# Designing a minibinder for a CDI immunity protein

The target is a CDI immunity protein domain-containing protein from Morganellaceae.

Target sequence: MSDQHINWLKNIEHYLIQNEGRDLYEVLYESLYNNKISFINFLLNASKGYGFSPSEGFGYSLDQDWNIPEDFDYVTFFLGEFESSEITPNQFVMLMQYISDAYINAFPDSKEAAERHMKTLTERYA

Starting binder: NMEDLTEEQKEQYRNPFYLMHMGRLERMLARQEATGGGDPELDAKIEKLQIKLQRNYPEQEERRRQQ

Nothing here was tested at the bench: all structures and effects on binding are model predictions.

## Helix 1 and the target's Asp65

Q: Binder Phe17, in helix 1, packs against target Ser61 and Asp65. How does p.Phe17Trp compare with the incumbent, here the starting binder?

A: The calculation has no preference, so Phe17 stays. Tryptophan also reaches target Tyr60 and Phe78, suggesting room for a larger ring but no need for one.

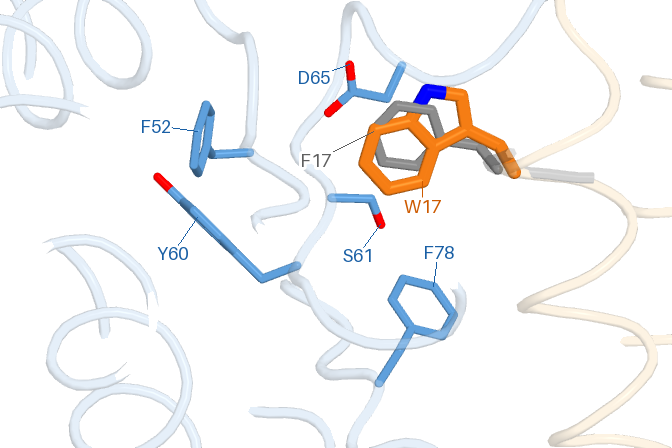
p.Phe17Trp (old side chain gray, new orange) with target Tyr60, Ser61, Asp65 and Phe78 (blue). These views use one predicted model apiece and draw its polar contacts as dashes; a bond that most other predictions lack is treated as absent in the text.

Q: Binder Tyr13 (helix 1) and Gln60 (helix 3) make no lasting target contact. What follows from p.Tyr13Arg with p.Gln60Met?

A: The pair is favored by the calculation and carried forward. Arg13 forms a salt bridge with target Asp65, while Met60 makes no steady contact. Binder Glu3 also pairs with target Lys48, and binder Arg14 hydrogen-bonds to target Trp66's backbone. Charge complementarity is a plausible cause, though neither substitution is tried alone.

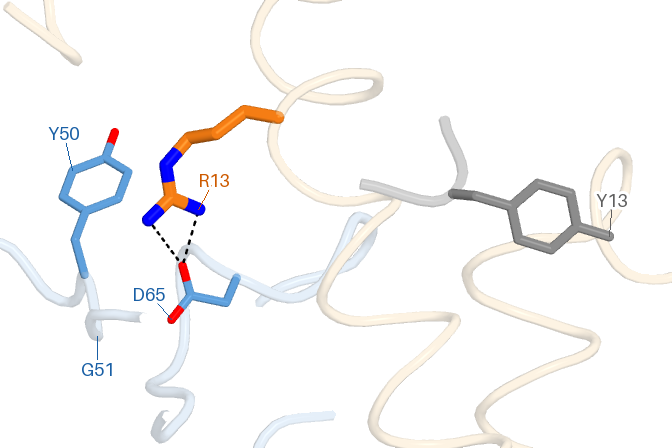
p.Tyr13Arg, with the old binder overlaid on the new pose, near target Tyr50, Gly51 and Asp65.

## Around the target's Trp66

Q: Binder His21 (helix 1) rests on target Trp66, Thr76 and Phe78. Binder Asn56 (helix 2) packs on target Trp66 and Ile68, hydrogen-bonding to Asp71 and the Asn67 and Ile68 backbone. What about p.His21Asn with p.Asn56Ala?

A: This trial is strongly disfavored. The model cannot place the binder reliably, so no new contacts can be read. Shrinking both residues probably undermines the interface around target Trp66.

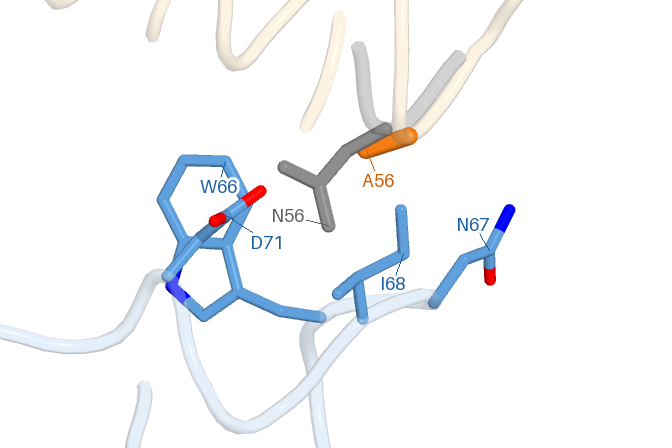
p.Asn56Ala with target Trp66, Asn67, Ile68 and Asp71.

Q: With binder Asn56 engaging that same target loop and Asp71, how does p.Asn56Ser fare alone?

A: The calculation disfavors it. Serine keeps the backbone hydrogen bonds and touches target Asn67, but loses Trp66, Ile68 packing and the Asp71 bond. It seems too short to do everything asparagine does.

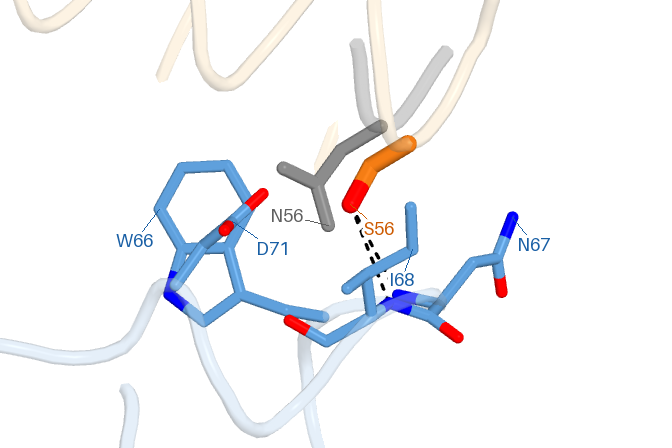
p.Asn56Ser with target Trp66, Asn67, Ile68 and Asp71.

Q: Binder Lys52, in helix 2, lies against target Trp66 and forms a salt bridge with Asp73. What does p.Lys52Gln do?

A: It is disfavored. Glutamine still packs on target Trp66 and hydrogen-bonds to Asp73 and the Asp71 backbone. Neutral bonds apparently cannot replace a positive charge beside these acidic residues.

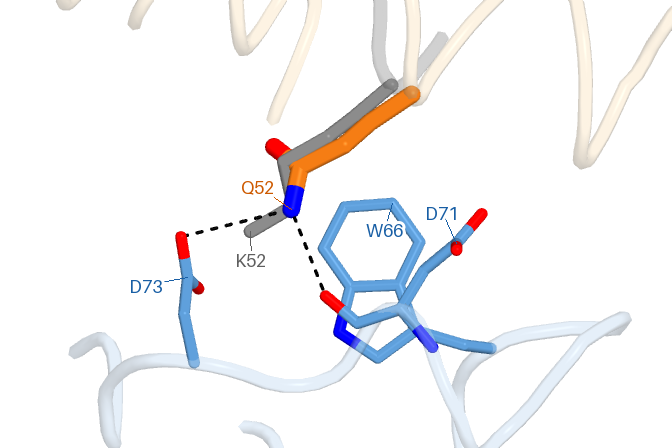
p.Lys52Gln with target Trp66, Asp71 and Asp73.

Q: Binder Met2, in a loop, touches target Tyr50, and binder His21 spans target Trp66, Thr76 and Phe78. How does p.Met2Glu with p.His21Ala compare?

A: The incumbent is favored by a wide margin. Glu2 has no steady partner, Ala21 keeps only target Phe78, and binder Glu3 loses its salt bridge. Both trials replacing His21 fare badly, hinting that its ring matters, but each includes another substitution.

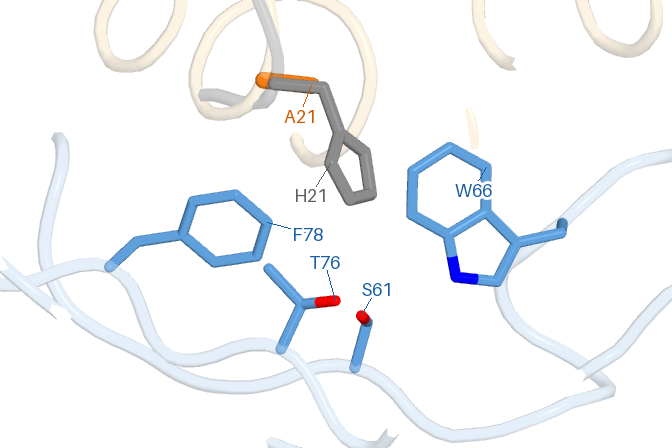
p.His21Ala with target Ser61, Trp66, Thr76 and Phe78.

## The target's Phe78 and the loop beyond it

Q: Binder Arg24, in helix 1, packs on target Thr76, Phe78 and Glu86, forming a salt bridge with the last. What is the effect of p.Arg24Gln?

A: The calculation rates the two about equally, and Arg24 stays. Glutamine packs on target Ser84 instead, so the salt bridge looks dispensable.

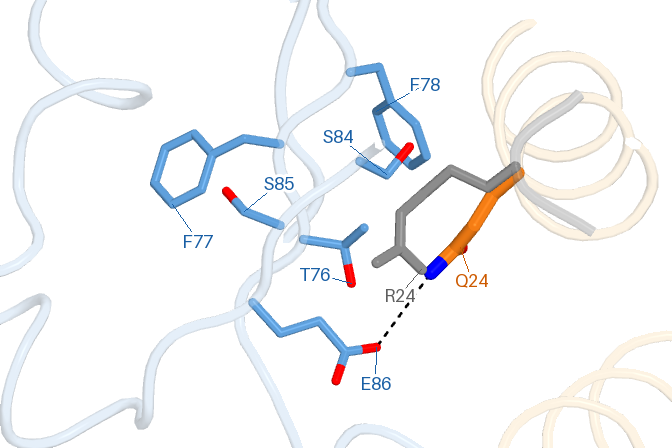
p.Arg24Gln with target Thr76, Phe78, Ser84 and Glu86.

Q: In helix 1, binder Met20 covers target Gly57 and Phe78, while binder Arg27 bonds to target Gly80's backbone and pairs with Glu81. What about p.Met20Gln with p.Arg27Ala?

A: The calculation strongly disfavors the combination. Gln20 keeps methionine's neighbors, but Ala27 has no steady contact, and binder Arg31 loses its salt bridge to target Glu83. A polar amide may suit the hydrophobic patch poorly, or alanine may be too small; the trial cannot separate these.

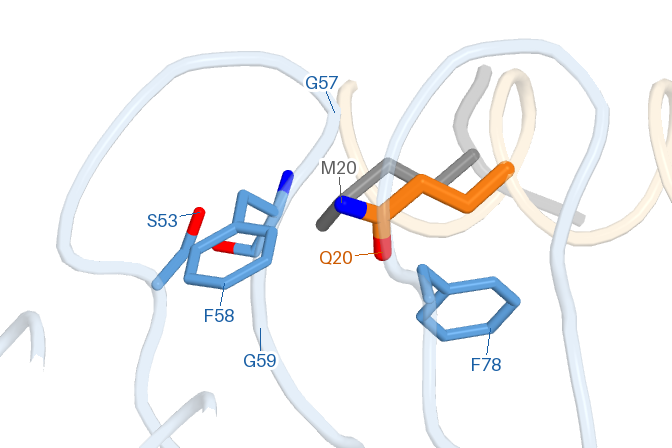
p.Met20Gln with target Ser53, Gly57 and Phe78.

Q: Binder Arg27 holds target Gly80 and Glu81 through polar contacts. How does p.Arg27Phe fare?

A: Neither version is favored, leaving the incumbent in place. The ring packs on target Phe82, and this hydrophobic contact may offset the lost polar ones.

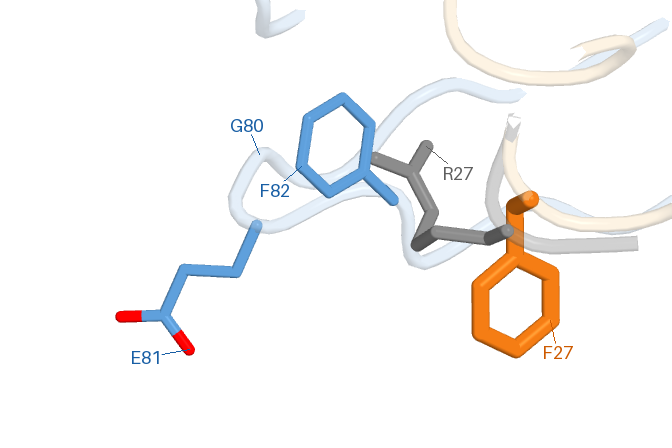
p.Arg27Phe with target Gly80, Glu81 and Phe82.

Q: Binder Arg27 pairs with target Glu81, and binder Asn56 hydrogen-bonds to target Asp71. What comes of p.Arg27Met with p.Asn56Asp?

A: Together they are disfavored. Met27 packs on target Phe82 and Glu83. Asp56 keeps the backbone bonds but brings a negative charge close to target Asp71. Repulsion is a likely cause, though Met27 may contribute.

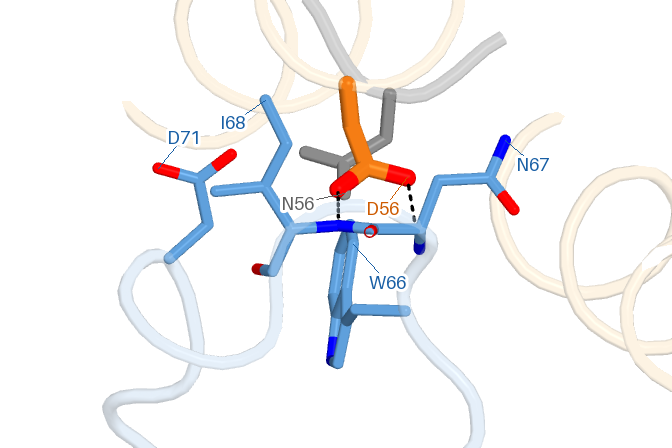
p.Asn56Asp with target Trp66, Asn67, Ile68 and Asp71.

## Along the binder's helices

Q: Binder Pro16, in helix 1, has no steady contact with the target. What does p.Pro16Lys do?

A: The calculation favors it, and it joins the incumbent. Lysine packs on target Ser53 and hydrogen-bonds to its side chain and backbone, although binder Arg14 loses contact with target Gln64, Asp65 and Trp66. The longer reach may help, as may removing proline from a helix.

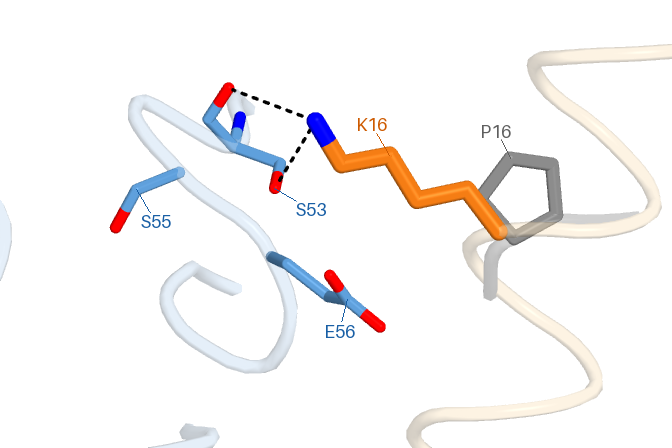
p.Pro16Lys with target Ser53, Ser55 and Glu56.

Q: Binder Leu29, also in helix 1, has no regular target partner. How does p.Leu29Glu compare?

A: It makes little difference to the calculation and is not kept. Glutamate finds no partner either, consistent with a position outside the interface.

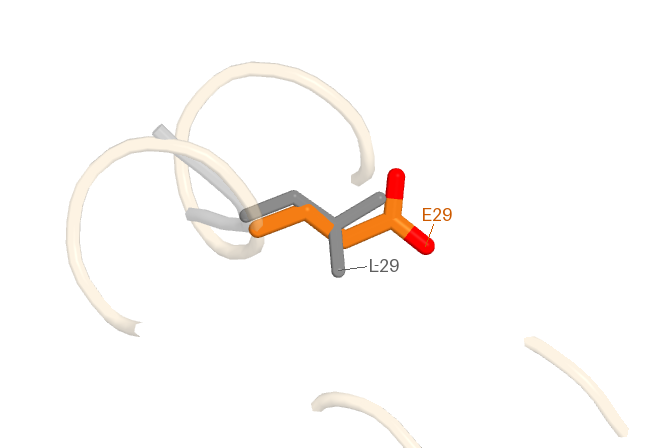
p.Leu29Glu, with no target residue near enough to draw.

Q: Binder Arg24 still contacts target Thr76, Phe78 and Glu86. What about p.Arg24Asn?

A: The result is roughly a tie, so arginine remains. Asparagine packs on target Ser84 and bonds to its backbone, while binder Arg27 gains contacts with target Glu81 and Phe82. Again, the Glu86 salt bridge seems replaceable.

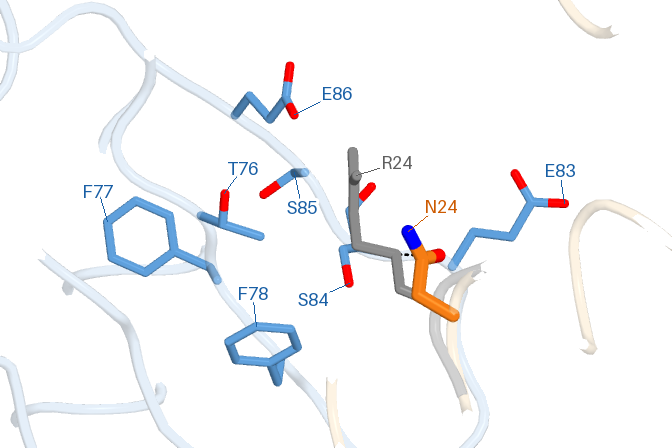
p.Arg24Asn with target Thr76, Phe78, Ser84 and Glu86.

Q: Binder Arg27 touches target Gly80 and Glu81, and binder Asn56 engages target Trp66, Asn67, Ile68 and Asp71. How does p.Arg27Met with p.Asn56Arg fare?

A: This pair is heavily disfavored by the calculation. Met27 packs on target Glu81 and Phe82. Arg56 merely rests on target Asn67, without its hydrogen bonds, and binder Tyr57 loses target Asp65 and Trp66. Arginine is probably too bulky here despite the nearby negative charge, though its effect is not isolated.

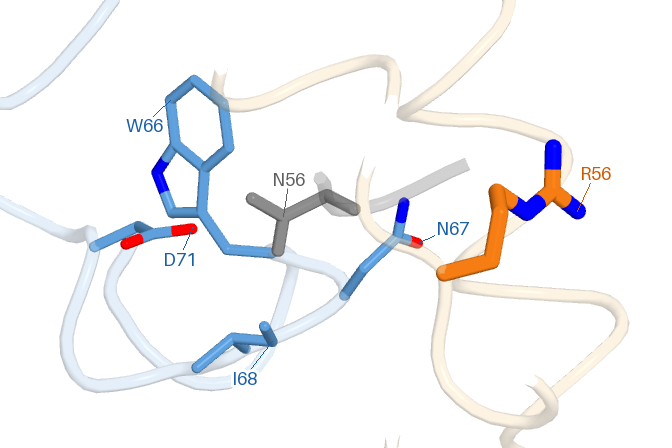
p.Asn56Arg with target Trp66, Asn67, Ile68 and Asp71.

## The rim and the aromatic patch

Q: Binder Tyr57, in the loop after helix 2, packs on target Trp66 and hydrogen-bonds to the Asp65 backbone. What does p.Tyr57His do?

A: Histidine is favored and enters the incumbent. It only grazes target Asn67, so its own contacts do not explain the gain. Binder Arg14 now packs on target Asp65 and Trp66, and binder Phe17 on target Tyr60; perhaps the smaller ring lets helix 1 settle better.

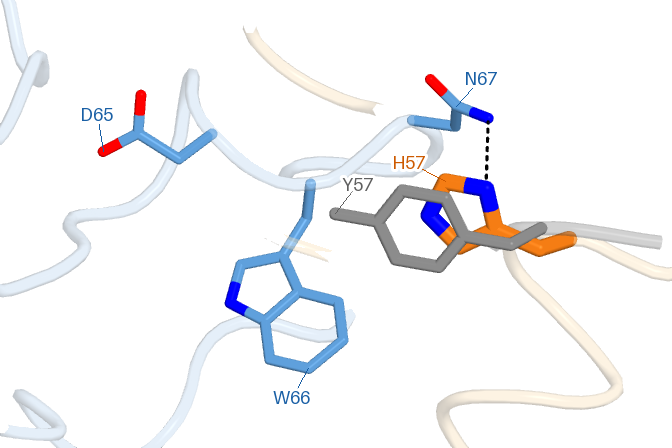
p.Tyr57His with target Asp65, Trp66 and Asn67.

Q: Binder Leu49, in helix 2, just brushes target Trp66. What follows from p.Leu49Met?

A: The calculation is indifferent, and Leu49 stays. Methionine makes the same glancing contact, so this hydrophobic exchange probably alters little.

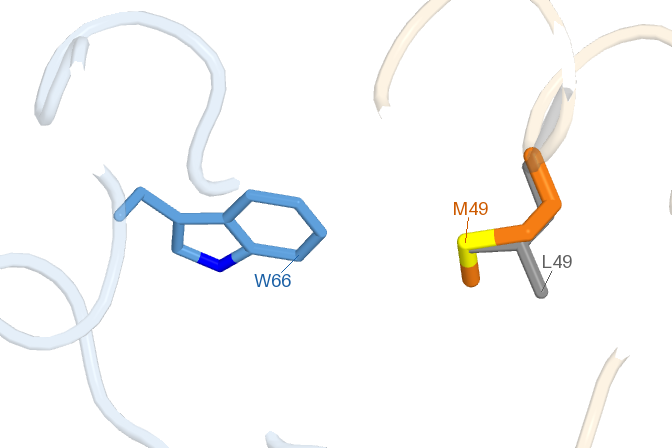
p.Leu49Met with target Trp66.

Q: Binder Phe17 now packs on target Phe52, Tyr60, Ser61, Asp65 and Phe78, and binder Arg31 (helix 1) pairs with target Glu83. What about p.Phe17Asn with p.Arg31Lys?

A: The calculation disfavors this trial. Asn17 hydrogen-bonds to target Ser61 and the Asp65 backbone but leaves the aromatic residues, while Lys31 scarcely reaches target Glu83. Lost ring packing would fit tryptophan's earlier tolerance, though the lost salt bridge may also count.

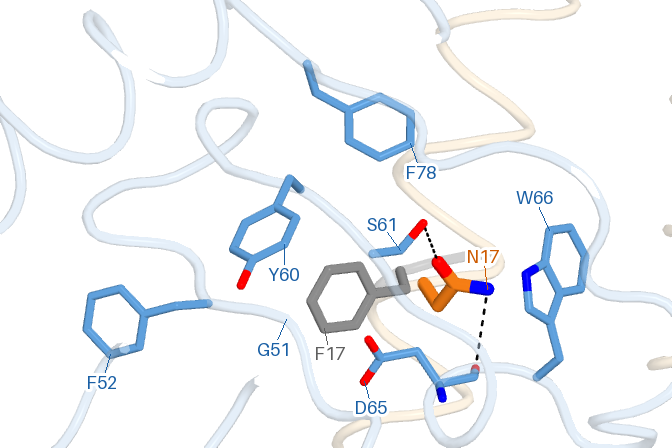
p.Phe17Asn with target Phe52, Tyr60, Ser61, Asp65 and Phe78.

## What the target wants

The best design carries p.Tyr13Arg, p.Pro16Lys, p.Tyr57His and p.Gln60Met. It is strongly favored over the starting binder, and its interface is predicted with confidence.

Final binder: NMEDLTEEQKEQRRNKFYLMHMGRLERMLARQEATGGGDPELDAKIEKLQIKLQRNHPEMEERRRQQ

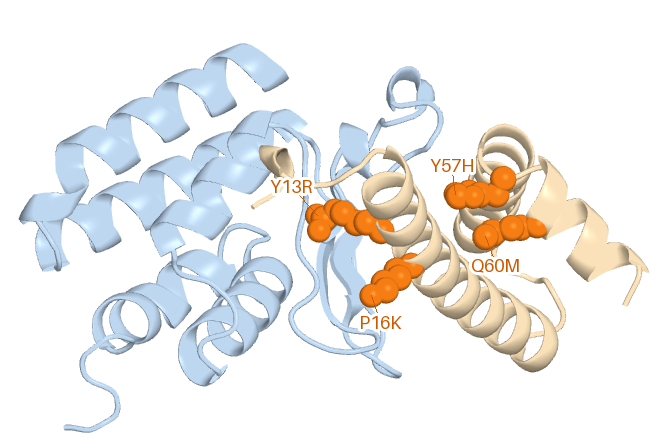
The final complex, with the target pale blue, the binder pale orange and side chains that differ from the start as orange spheres.

The predictions favor a core built on binder helix 1: an aromatic ring at 17 against target Phe52, Tyr60 and Phe78, methionine at 20 over target Gly57 and Phe78, and histidine at 21 against target Trp66. Evidence for the last two comes only from paired substitutions. On helix 2, they favor asparagine at 56 to hydrogen-bond with the target's Asn67–Ile68 backbone and Asp71, and a positive charge at 52 facing target Asp73.

Around this core, the favored design has Arg13 beside target Asp65, histidine at 57 and lysine at 16, although Lys16's contact with target Ser53 does not persist in the final model. Binder position 24 tolerates neutral amides, 27 accepts phenylalanine, and 29 and 49 seem permissive.

The predictions argue against neutralizing binder Lys52 or shortening Asn56. Less certainly, they warn against charged residues at 56, small side chains at 21 or 27, and polar replacements at 17 or 20.